# Changing a nanobody against ribosomal protein bS20, round by round

The target is small ribosomal subunit protein bS20 from Rhodopseudomonas palustris.

Target sequence: MANTTSAKKATRKIARRTIVNKSRRTQMRGAVRTVEEAIAKGDRDAAVKAMTRCEPELMQAAQRNIIHRNAASRKVSRLTQKIAKLAK

Starting nanobody (VHH), numbered sequentially along the chain: EVQLLESGGGEVQPGGSLRLSCAASGFTISNPPMSWYRQAPGKQREWVSVILGAGITFYAESVKGRFTISRDNAKNTLYLQMSSLRAEDTAVYYCAKFSLRGGRYEPDYWGQGTLVTVKP

All structures and binding effects described here are computed, and none has been measured.

## Round 1: G53Y

Relative to the starting design, our first parent, G53Y is predicted to bind worse. The binder's Gly53, in CDR2, only grazes the target's Glu55. With tyrosine there, the complex cannot be modelled reliably. A large, rigid ring may fit poorly, but no new contacts are available to confirm that. The parent stays.

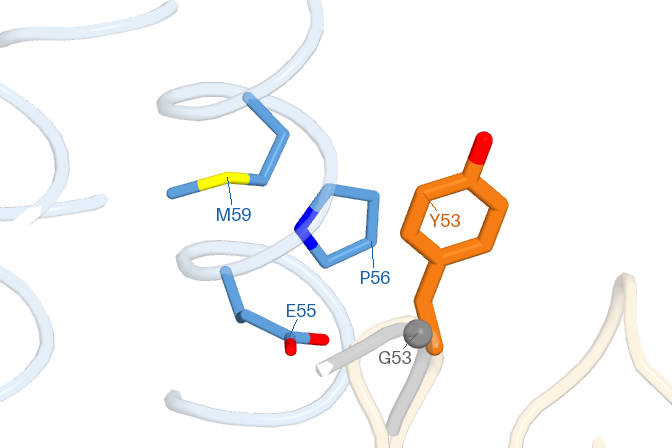
G53Y, with the old side chain in gray, the new one in orange, and target residues Glu55, Pro56 and Met59 in blue. Throughout, dashed lines are the polar contacts of just the one model drawn; only those that persist from model to model count as bonds in the text.

## Round 2: F58P and R104L

F58P with R104L is likely a large setback for predicted binding. In the parent, Phe58 of CDR2 rests against the target's Val48, Met51, Thr80 and Ile83, while Arg104 of CDR3 lies near the target's Arg53. The variant has no dependable placement. Proline could hardly cover that mostly hydrophobic patch as phenylalanine does, though either change may be responsible. Neither is kept.

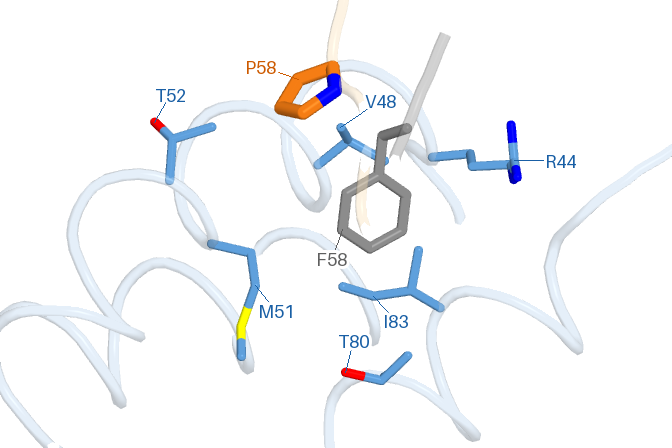
F58P beside target residues Arg44, Val48, Met51, Thr52, Thr80 and Ile83.

## Round 3: R104I

R104I weakens predicted affinity for the target. The binder's Arg104 and the target's Arg53 are both positive, so removing one charge looks sensible on paper. Yet the isoleucine variant settles into no clear binding mode, and the contacts do not explain the loss. Arg104 remains.

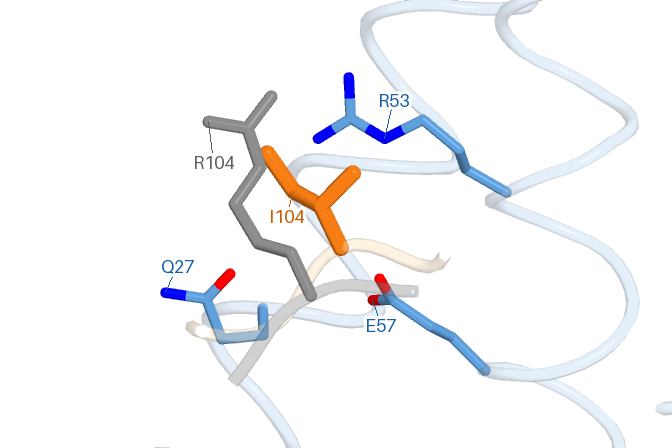
R104I laid onto the parent's pose, with target residues Gln27, Arg53 and Glu57.

## Round 4: P33Y

Compared with the parent, P33Y is expected to bind far worse. Pro33 in CDR1 sits against the target's Thr52 and Pro56, and no trustworthy complex emerges with tyrosine in its place. Proline's compact ring may suit a close approach to this helical surface. The change is dropped.

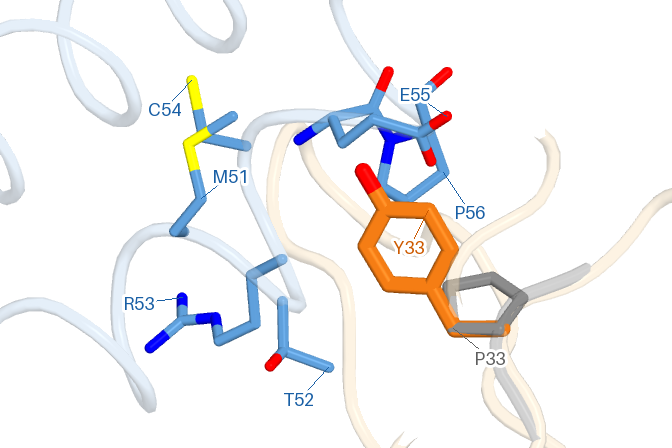
P33Y laid onto the parent's pose, with target residues Met51 through Pro56.

## Round 5: F98L and L100E

Together, F98L and L100E are a major predicted setback. Both lie in CDR3, where Phe98 leans on the target's Thr52 and Leu100 has no consistent partner. The variant's position on the target is uncertain. Losing the aromatic ring or adding a negative charge could each hurt, and this round cannot separate them. The parent stands.

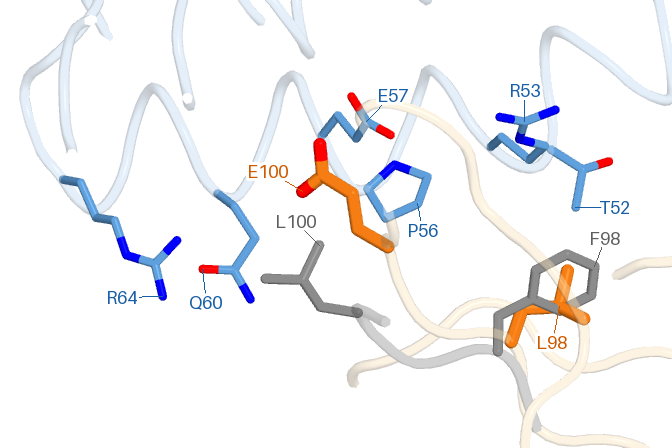
F98L and L100E laid onto the parent's pose, with target residues Thr52, Arg53, Pro56, Glu57, Gln60 and Arg64.

## Round 6: P33I

P33I sharply weakens computed affinity. The packing of the binder's Pro33 against the target's Thr52 and Pro56 again gives way to an unreliable model. Since both an aromatic and a branched aliphatic replacement fare badly, proline's shape or backbone restraint probably matters more than hydrophobicity alone. Pro33 stays.

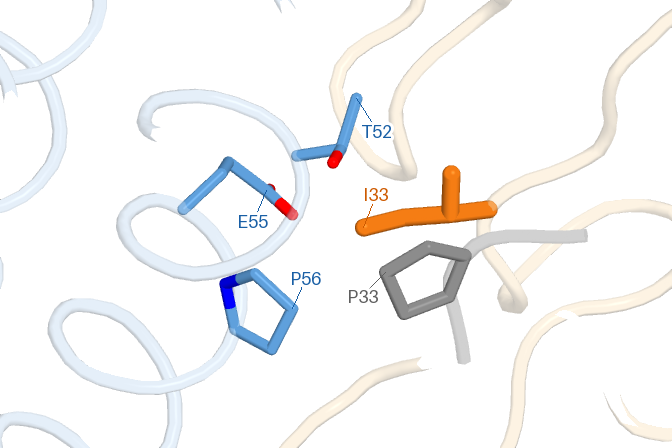
P33I beside target residues Thr52, Glu55 and Pro56.

## Round 7: L52G

Relative to the parent, L52G is predicted to bind much worse. Leu52 in CDR2 nestles against the target's Thr52 and Glu55, whereas the glycine variant cannot be placed with confidence. Glycine removes the side chain and loosens the backbone, and either effect could undermine this contact. Leucine is retained.

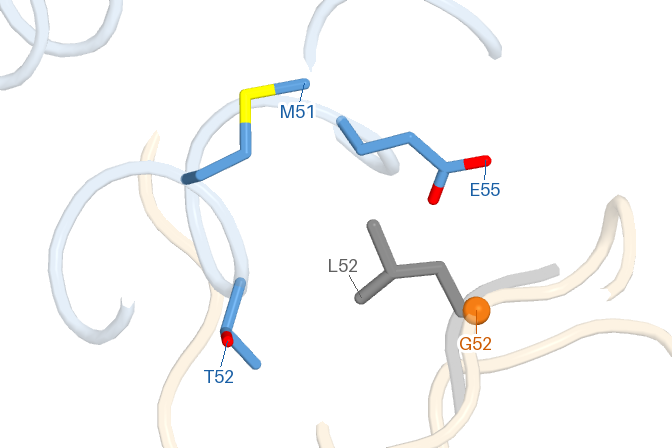
L52G laid onto the parent's pose, with target residues Met51, Thr52 and Glu55.

## Round 8: L52R

L52R is likely a severe setback for modelled binding. Arginine could in principle pair with the target's Glu55, which the parent's Leu52 touches, but no credible complex forms. Taken with L52G, this suggests that the position needs a medium-sized nonpolar side chain. The parent is unchanged.

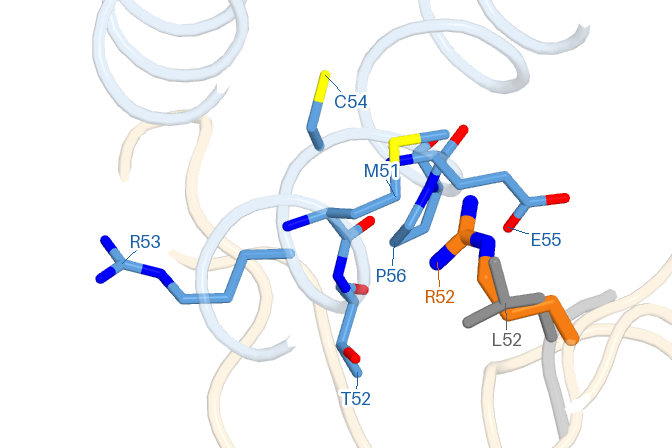
L52R laid onto the parent's pose, with target residues Met51 through Pro56.

## Round 9: I56T and R104K

The pair I56T and R104K greatly weakens predicted affinity. Ile56 in CDR2 brushes the target's Val76 and Thr80, and threonine is smaller and more polar. Lysine keeps the positive charge that the binder's Arg104 holds near the target's Arg53. Without a reliable structure for the variant, it is unclear why such modest changes cost so much. Both are discarded.

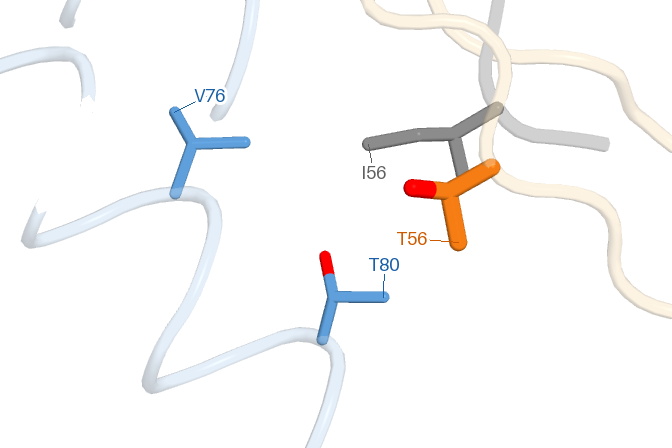
I56T beside target residues Val76 and Thr80.

## Round 10: F98Q

Against the parent, F98Q is expected to bind far worse. The binder's Phe98 presses on the target's Thr52, while the glutamine variant yields no convincing arrangement. This single change shows that the position matters in its own right, perhaps because a flexible polar amide cannot replace a broad aromatic face. Phe98 stays.

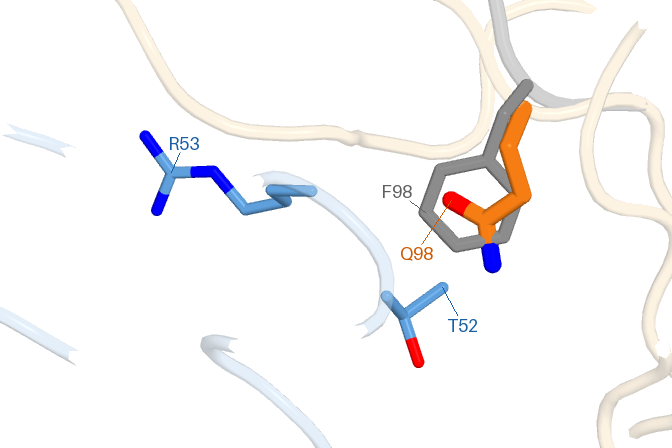
F98Q laid onto the parent's pose, with target residues Thr52 and Arg53.

## Round 11: S99E

S99E is a predicted improvement. Ser99 in CDR3 has no lasting contact, whereas Glu99 makes a backbone hydrogen bond with the target's Arg53, as the binder's Arg104 now does too. The binder's Tyr105 leaves target residues Pro56 and Gln60 to hydrogen-bond with Thr34 and lie against Lys49. The binder's Phe58 also loses contact with the target's Met51.

CDR3 thus appears to reseat itself. A negative charge may help the loop approach this basic part of the target, although no salt bridge from Glu99 is seen. The S99E variant becomes the parent.

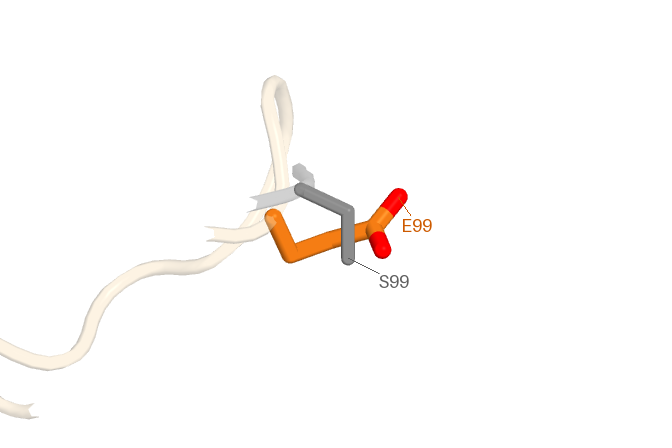
S99E, with no target residue near enough to be drawn.

## Round 12: G53R and R104Y

G53R with R104Y lowers computed affinity. In the new parent, Gly53 has a backbone hydrogen bond to the target's Glu55, and arginine keeps it without adding a salt bridge. The binder's Tyr104 packs against the target's Arg53, but the backbone hydrogen bonds to that residue from binder positions 99 and 104 disappear. The binder's Tyr105 also loses its bond to the target's Thr34 and its packing with Ala50. A disturbed CDR3 is a plausible cause, though neither change is isolated. Neither carries forward.

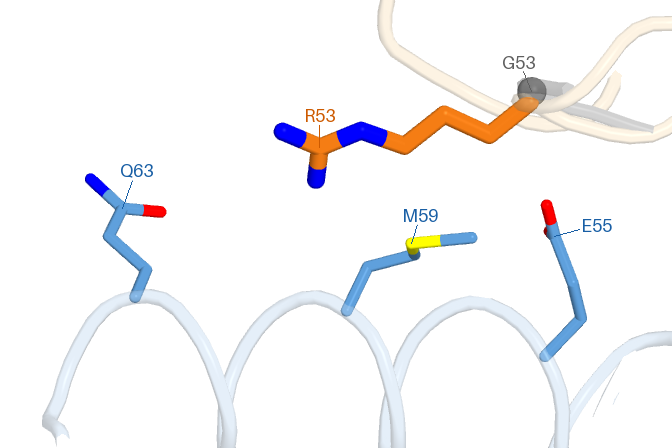
G53R beside target residues Glu55, Met59 and Gln63.

## Round 13: A54L and G103Y

Relative to the parent, the variant with A54L and G103Y is predicted to bind better. Leu54 in CDR2 keeps alanine's backbone hydrogen bond to the target's Glu55 and adds packing against Glu55, Met59 and Val76. In CDR3, Gly103 skims the target's Arg53, and Tyr103 makes only light contact with Arg53 and Gln27. The bond from the binder's Tyr105 to the target's Thr34 is lost.

Leucine's reach into a nonpolar patch is an attractive explanation, but the gain belongs to the pair. Both changes join S99E in the parent.

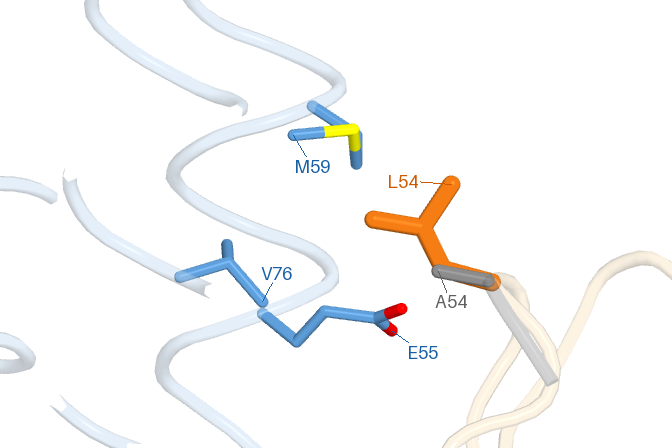
A54L beside target residues Glu55, Met59 and Val76.

## Round 14: E99D

E99D is likely a wash for predicted binding. The binder's Asp99 preserves both glutamate's charge and its backbone hydrogen bond with the target's Arg53, so the difference in length seems to matter little. The parent keeps Glu99.

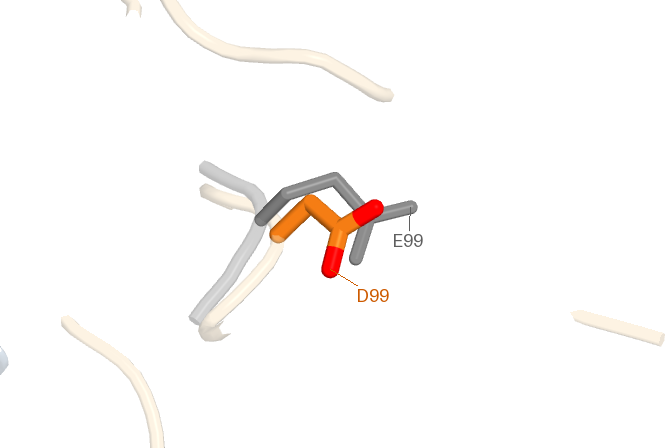
E99D, with no target residue near enough to be drawn.

## Round 15: V50H

V50H reduces modelled affinity for the target. Val50 in CDR2 lightly touches the target's Val48 and Thr52. Histidine packs more fully against that threonine, and the binder's Phe58 regains the target's Met51. These added contacts do not account for the loss, although partly burying a polar ring may carry a cost. Val50 remains.

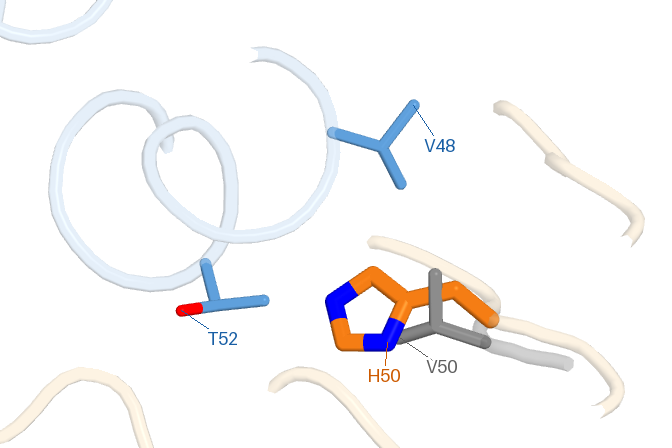
V50H beside target residues Val48 and Thr52.

## Round 16: G53I

Compared with the parent, G53I is expected to bind better. The binder's Ile53 retains glycine's backbone hydrogen bond to the target's Glu55 and adds packing against Glu55, Pro56 and Met59. The binder's Tyr105 recovers its hydrogen bond to the target's Thr34 and also packs there. In exchange, binder residues Leu52 and Leu54 give up packing with the target's Met51 and Glu55, respectively.

A compact aliphatic side chain may fill this space better than tyrosine or arginine, though those were tried on different parents, and arginine alongside a second change. G53I is kept.

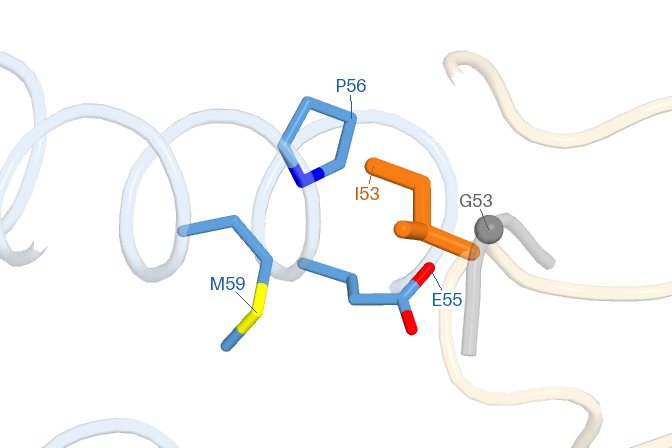
G53I beside target residues Glu55, Pro56 and Met59.

## The design with G53I, A54L, S99E and G103Y

The best design of the series carries these four changes. It is predicted to bind far better than the start, and its interface is modelled with confidence.

Final sequence: EVQLLESGGGEVQPGGSLRLSCAASGFTISNPPMSWYRQAPGKQREWVSVILILGITFYAESVKGRFTISRDNAKNTLYLQMSSLRAEDTAVYYCAKFELRGYRYEPDYWGQGTLVTVKP

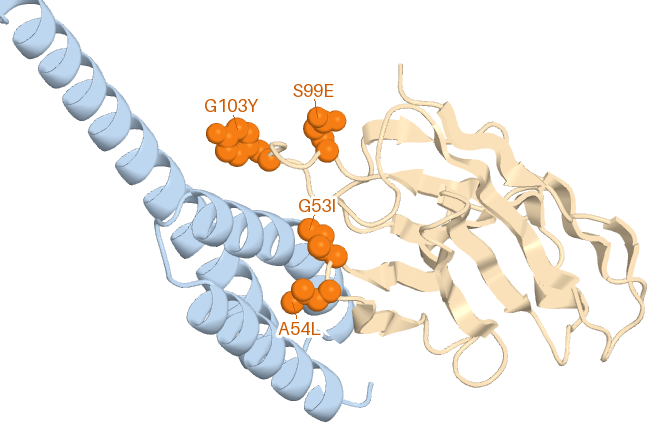
The whole final complex, with the target in pale blue, the binder in pale orange, and side chains that differ from the start as orange spheres.

## What this target wants from a binder

The predictions favor a hydrophobic CDR2 laid across the target's helices. Binder residues Leu52, Ile53 and Leu54 supply medium-sized aliphatic side chains that together cover target residues Thr52, Glu55, Pro56, Met59 and Val76, with backbone hydrogen bonds to Glu55. The binder's Ile56 meets the target's Thr80, and its aromatic Phe58 spans the target's Val48, Thr80 and Ile83.

Around that core, they favor keeping the binder's compact Pro33 and aromatic Phe98, both against the target's Thr52. The binder's Trp47 packing with target Val48, and its Tyr59 backbone bond to target Arg44, appear in both the starting and final designs but are untested.

In CDR3, the predictions favor an acidic residue at position 99. Binder residues Glu99, Leu100 and Gly102 hold the target's Arg53 through backbone hydrogen bonds, while Tyr103 and Tyr105 offer both packing and hydrogen bonding to the target's Gln27 and Thr34, respectively.

They disfavor tyrosine or isoleucine at binder position 33, histidine at 50, glycine or arginine at 52, and glutamine at 98. Tyrosine at 53 also fares poorly, at least in the starting design. Finally, treat apparent charge clashes with care: every variant that replaces the binder's Arg104 is predicted to bind worse, although only R104I tests that position alone.